User: How does a small helical protein grip a surface that mixes greasy side chains with acidic ones? The target is the RovC-like DNA binding domain-containing protein from Sphingomonadaceae, annotated as a T6SS transcription factor.

Target sequence: MMSGKHFEDRAPDPPQLTVYDEEHLADYLRLLDADDDGTDWRDIAVRIFGIDPAAEPERAQEMHASHLARARWMTEVGYAWLLGPLATKQR

Starting binder, 87 residues: GLDDLREILIKLIEEIYERIRKVLKELEELEKKDGDDEEAKREERRLKRQLLKYFAMLLLFLAYMELLEKEDEDEEERKKKKRKKKQ

Backbone model:
């Protein structure tokens, strides 16, 4: 149960890490785990994004596809942007 | 109390930093291997995802530490305002 969390209909797609990515890092990880498990995107839409895929199927599909793509980008490229600030300036 | 919670969070943050350091060391070793090793590539991807998980936990714990500090500051300001209102 998570009230107040805001998801855009489409995840960002710039080549650099954004504040949105930092705020949704845990959500990206949940998406990656669900994808590895083969979880139905409709269940993901309810569980992670909190929208009804029967009522808003196009929105739910776009939210899932774009955020999953961004989550994958995070594991390939985006994580590197976190190395400097967190490794040297924590405390 | 809040002091106990802060102590727990500090220990968790320190543990997460140590785990991050270990993953980074493993990644450095894997990145030195030739690009032809498919098993090394799979392990590198796994470690990068694990590193991302640790960063997510670290950011969450640091944010909670700042929230606890904010709560203390707000409480002290409320006590000061109560004293001023009696005058």

Reply: Nonpolar groups gain from being buried together, while buried charges need partners to make up for the water they lose, so a binder has to match both shape and polarity. All structures and binding effects here are computed predictions, not experimental findings. Each round is compared with the parent sequence, the best design so far.

User: Round 1 makes Y17R in the binder's first helix and F55Y in its second. What happens?

Reply: The starting binder has no reliable placement on the target, so neither old residue has known contacts. Predicted affinity falls. The placement stays uncertain, and the effects of the added charge and hydroxyl cannot be separated.

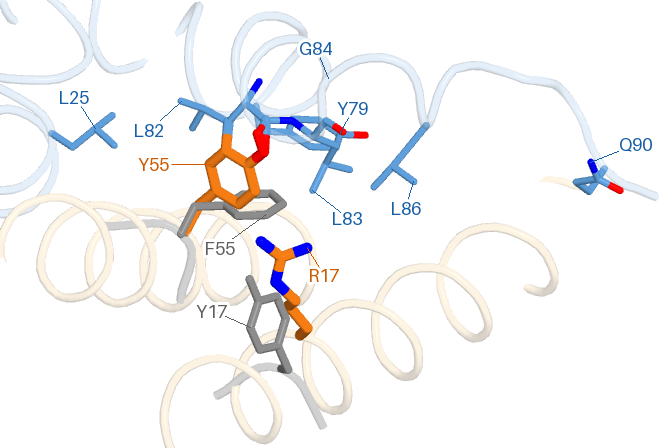
Binder replacements Y17R and F55Y near target L25, Y79, L82 and L83, with old side chains gray, new ones orange and target residues blue. Only one of the repeated predictions is pictured each time, with dashes for its possible hydrogen bonds; only those that persist from model to model count as bonds in the text.

User: What about L52W, in the binder's second helix?

Reply: With no dependable contacts known for the leucine, the replacement is computed to be unfavorable. The complex remains unsettled, so excess bulk from tryptophan is only a possible explanation.

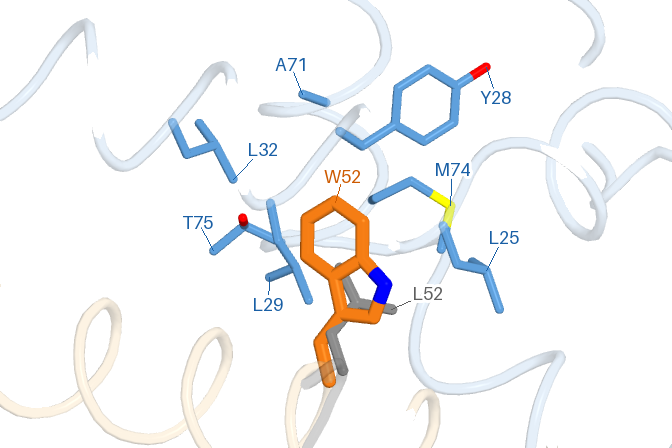
Binder L52W with target L25, L29, M74 and T75.

User: Round 3 reverses a charge on the same helix with K48E. How does it fare?

Reply: The lysine's partners are undefined, and replacing it is predicted to impair binding. Glutamate might be unwelcome on an acid-rich target, but there is no trustworthy pose to show that.

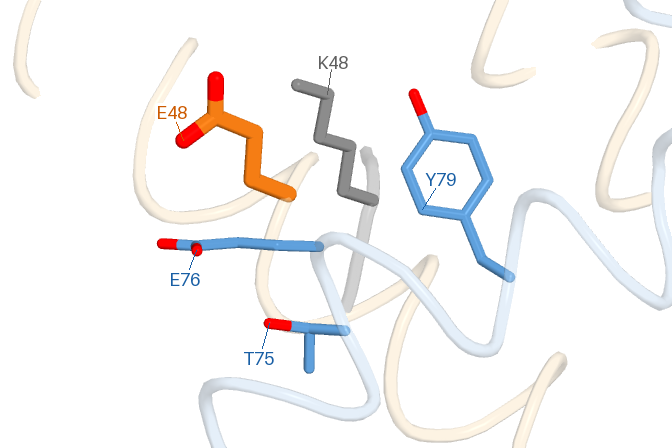
Binder K48E with target T75, E76 and Y79.

User: And L59Y, farther along that helix?

Reply: This leucine has no established contacts either. Predicted affinity is essentially unchanged, and the tyrosine brings no definite placement. The starting binder remains the parent sequence.

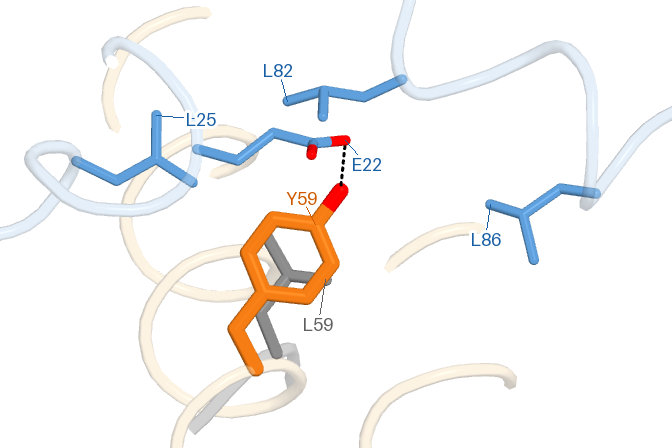
Binder L59Y with target E22, L25, L82 and L86.

User: Round 5 pairs F55Y with A56I in the binder. What follows?

Reply: Neither original side chain can be placed against the target, and the modelled interaction gets weaker. The pose is still doubtful. Both rounds containing F55Y lose ground, but each includes another replacement, so the tyrosine cannot be singled out.

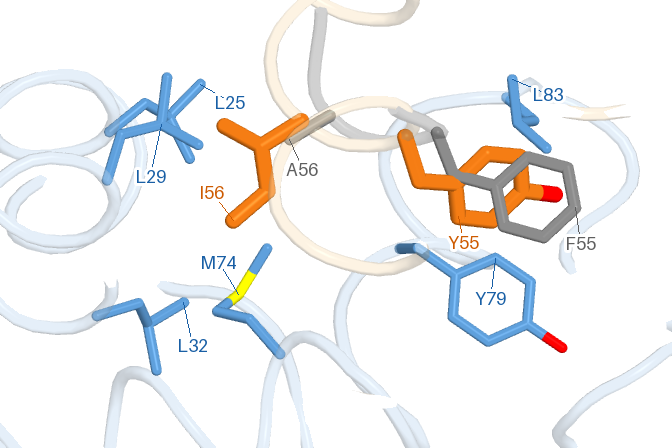
Binder F55Y and A56I with target L25, L29, M74 and Y79, the old binder overlaid on the new pose.

User: Suppose two binder side chains shrink, through K48V and L52A?

Reply: Again starting from unknown contacts, predicted affinity falls. Shorter side chains offer less surface to bury, though without a credible complex that is conjecture.

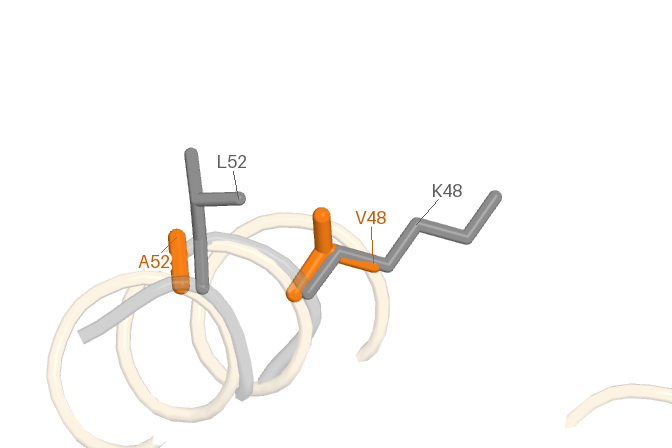
Binder K48V and L52A, the old binder overlaid on the new pose, with no target residue close enough to draw.

User: What does K48Q do alone?

Reply: It exchanges the binder's unplaced lysine for a neutral amide and is computed to be unfavorable. No firm pose emerges. Simply removing the charge appears not to help this parent sequence.

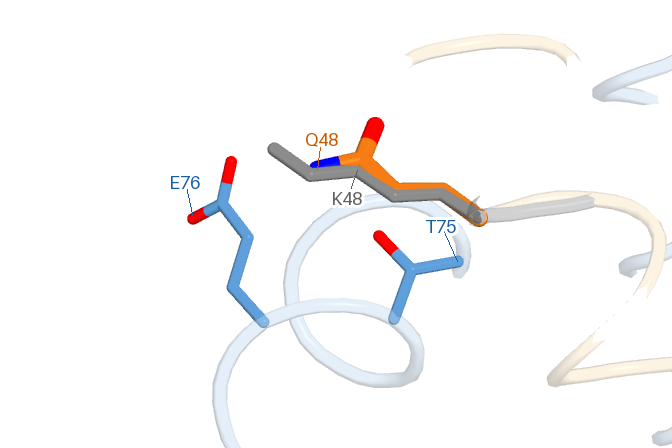
Binder K48Q with target T75 and E76, the old binder overlaid on the new pose.

User: Round 8 puts two rings on the binder, K48F and A56Y. What is the result?

Reply: The old contacts are undetermined, and the pair is predicted to impair binding. The docking stays too uncertain to explain why. None of the replacements so far is carried forward.

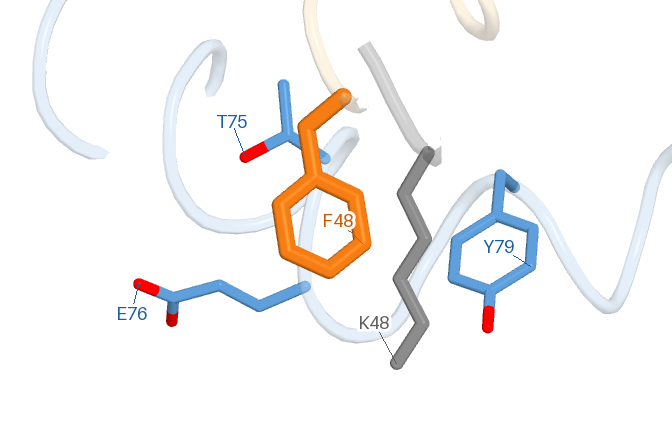
Binder K48F with target T75, E76 and Y79.

User: Next is L59F. What happens there?

Reply: The binder's leucine has no assignable partners. With phenylalanine, predicted affinity rises and a credible pose appears, so L59F enters the parent sequence. The ring rests against target E22, L25 and L82, plausibly covering the two leucines and the carbon stem of the glutamate. Tyrosine gave no such gain, which suggests that its hydroxyl cancels the benefit of a ring here.

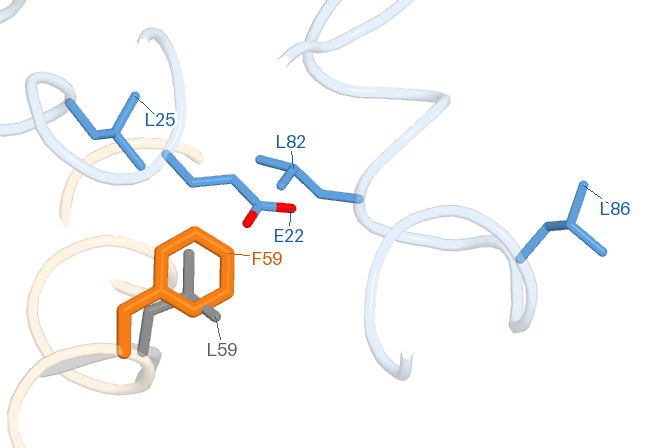
Binder L59F with target E22, L25, L82 and L86.

User: Round 10 tries K48I on that parent sequence. How does it compare?

Reply: The binder's lysine lies against target T75 and Y79. The modelled interaction gets stronger, and K48I is kept. Isoleucine touches the same two residues, probably supplying nonpolar contact without holding a charge at the interface. The polar glutamate and glutamine results fit that reading. Valine and phenylalanine are nonpolar too, but they came with other replacements and before the pose settled, so they are not clean comparisons.

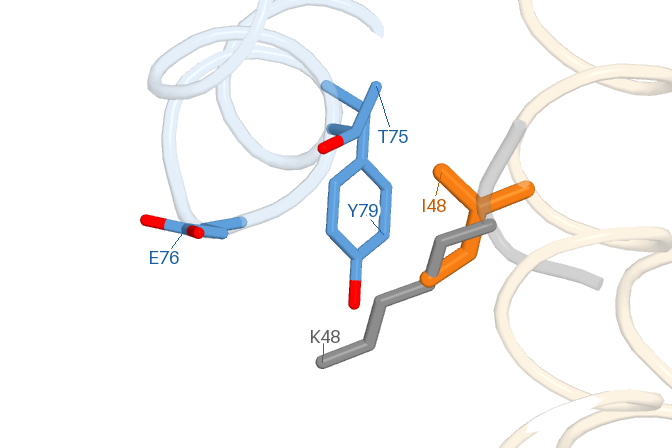
Binder K48I with target T75, E76 and Y79.

User: What about R45Y together with E69T, both in the binder's second helix?

Reply: Neither old residue holds a persistent contact with the target. The pair is computed to be favorable, and both join the parent sequence. Binder Y45 now leans on target T75, while binder T69 still has no lasting partner. The added ring contact is a plausible cause, but neither replacement is tested alone.

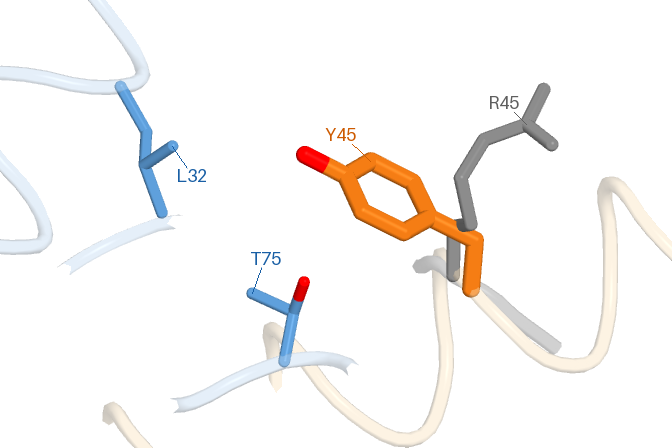
Binder R45Y with target L32 and T75.

User: Round 12 combines L24A in the binder's first helix with D74T in its second. What changes?

Reply: Binder L24 touches target L83, and binder D74 has no regular contact. Together the replacements are predicted to improve binding, and both are carried forward. The alanine still reaches target L83, and the threonine makes no stable contact. Elsewhere, binder L27 now nestles against target Y79, and binder E31 forms a hydrogen bond to that same tyrosine. A smaller residue at 24 may let the first helix settle closer, although a contribution from D74T cannot be excluded.

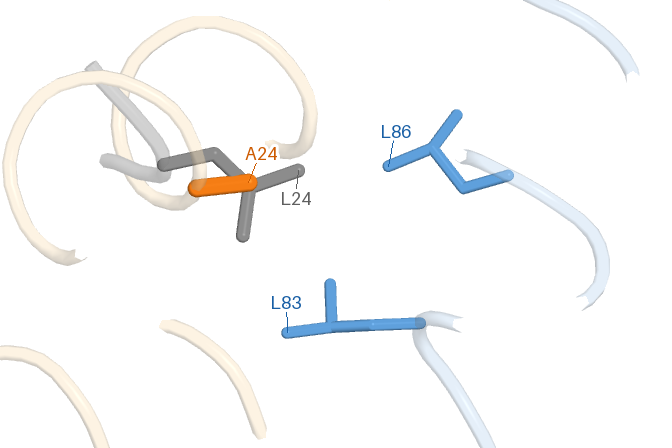
Binder L24A with target L83 and L86.

User: How do R49K and F59M fare together?

Reply: Binder R49 lies against target L32 and forms salt bridges with target D33 and D36, while binder F59 covers target E22, L25 and L82. Predicted affinity holds about level, so the parent sequence stays.

Lysine preserves the arginine's contacts and adds target L29, whereas methionine retains only target E22. Binder Y45 gains packing and a hydrogen bond with target D36, but binder L52 loses target L25 and T75. These gains and losses may offset each other, so neither replacement is shown to be neutral alone.

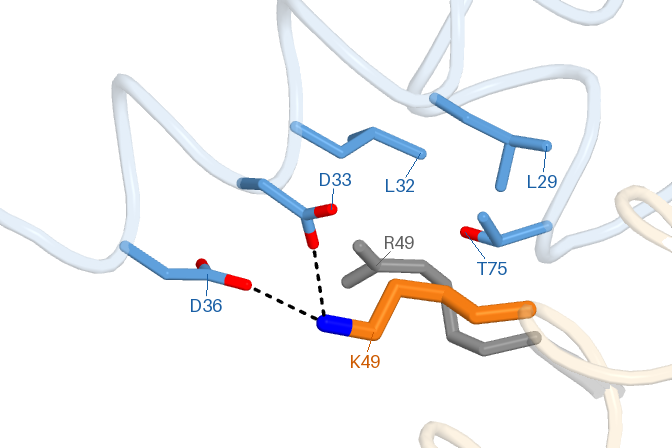
Binder R49K with target L29, L32, D33, D36 and T75.

User: Round 14 makes Y17D and K53F. What is the outcome?

Reply: Binder Y17 only grazes target L86, and binder K53 just brushes target L29. Predicted affinity falls sharply, and the pair is dropped. The binder adopts a different pose, with D17 lacking a steady partner and F53 lying among target L25, Y28, L32, M74, T75, Y79 and L82. The ring may compete for the patch that binder L52 occupies in the parent sequence, though the aspartate could also be responsible. One well-surrounded residue does not guarantee a better interface.

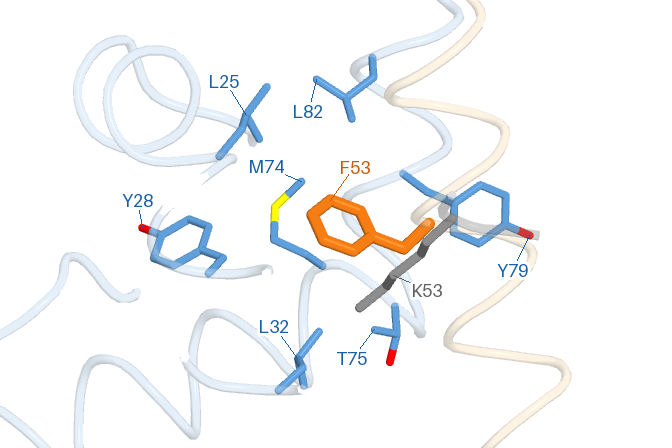
Binder K53F with target L25, Y28, L32, M74, T75, Y79 and L82, the old binder overlaid on the new pose.

User: And R21M, in the binder's first helix?

Reply: The arginine has no sustained target contact. The modelled interaction stays much the same, and the replacement is not kept. Methionine finds no lasting partner either, which probably explains why the lost charge matters so little.

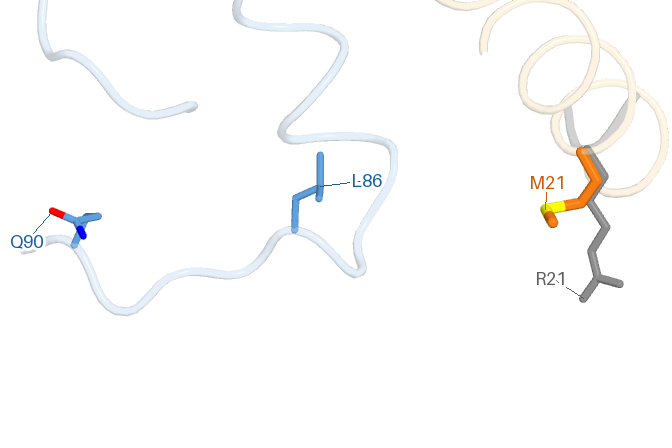
Binder R21M with target L86 and Q90.

User: What does Y45W do?

Reply: The binder's tyrosine rests on target T75. Exchanging it is computed to be strongly unfavorable, so the tyrosine stays. Tryptophan also touches target T75, and the contacts therefore do not explain the loss. The larger ring or the missing hydroxyl might matter.

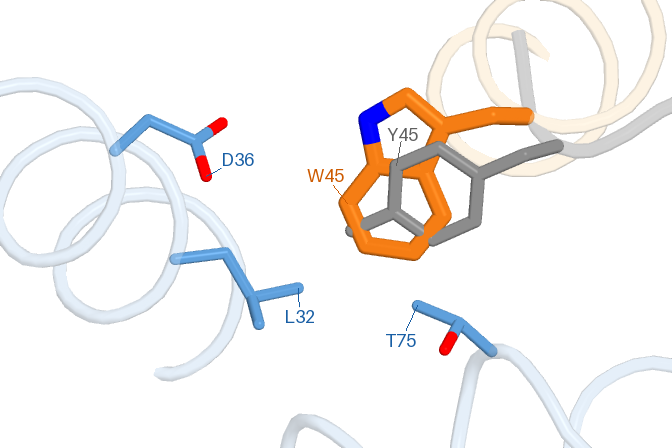
Binder Y45W with target L32, D36 and T75.

User: Round 17 joins Y17M with L52H. How does that turn out?

Reply: Binder Y17 skims target L86, while binder L52 sits among target L25, L29, M74, T75 and Y79. The pair is predicted to impair binding severely and is discarded. The pose shifts, binder M17 has no persistent contact, and binder H52 keeps only target Y79. A polar ring likely suits this greasy patch poorly. However, both rounds that replace Y17 in this parent sequence change the pose, so its loss may contribute.

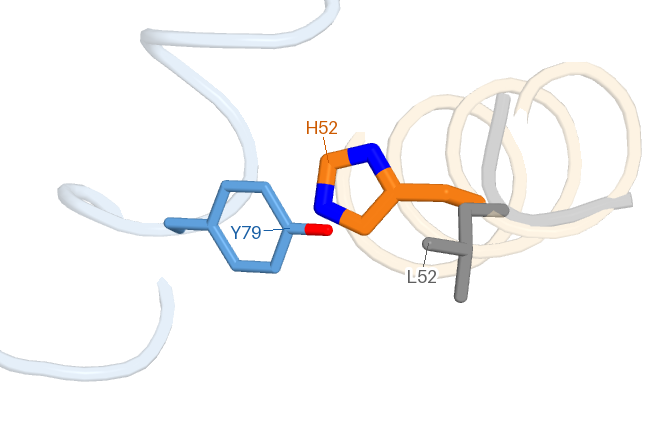
Binder L52H with target Y79, the old binder overlaid on the new pose.

User: Which design is best overall?

Reply: The parent sequence from round 12, carrying L24A, R45Y, K48I, L59F, E69T and D74T. Its predicted binding is far stronger than that of the starting binder, and its interface is modelled with confidence.

Final sequence: GLDDLREILIKLIEEIYERIRKVAKELEELEKKDGDDEEAKREEYRLIRQLLKYFAMLFLFLAYMELLTKEDETEEERKKKKRKKKQ

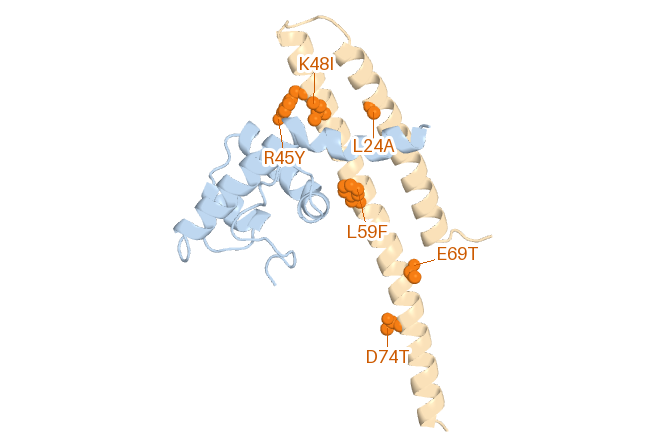
The whole final complex, with the target pale blue, the binder pale orange and side chains that differ from the start as orange spheres.

User: What does this target want from a binder?

Reply: The predictions favor a nonpolar helical face with polar partners at its edges. On the binder's second helix, L52 fills the central patch around target L25, L29, M74, T75 and Y79. Binder F59 covers target E22, L25 and L82, and binder I48 lies on target T75 and Y79. Binder L51 and F55 extend the cover over target Y79, L82 and L83, while the small binder A56 fits against target L25 and A26.

At the edges, the favored design has tyrosine at binder 45 on target T75, and a positive side chain at binder 49 facing target D33 and D36. From the first helix, binder A24 meets target L83, and binder L27 and E31 give target Y79 packing and a hydrogen bond. Binder L27, E31 and L51 are never varied, so their roles rest on modelled contacts alone.

The predictions argue against tryptophan at binder 45 or 52 and glutamate or glutamine at 48, and they prefer phenylalanine to tyrosine at 59, though all but the result at 45 come from the unsettled starting binder. Histidine at 52, phenylalanine at 53 and the loss of Y17 also call for caution, with the caveat that each appears only alongside another replacement.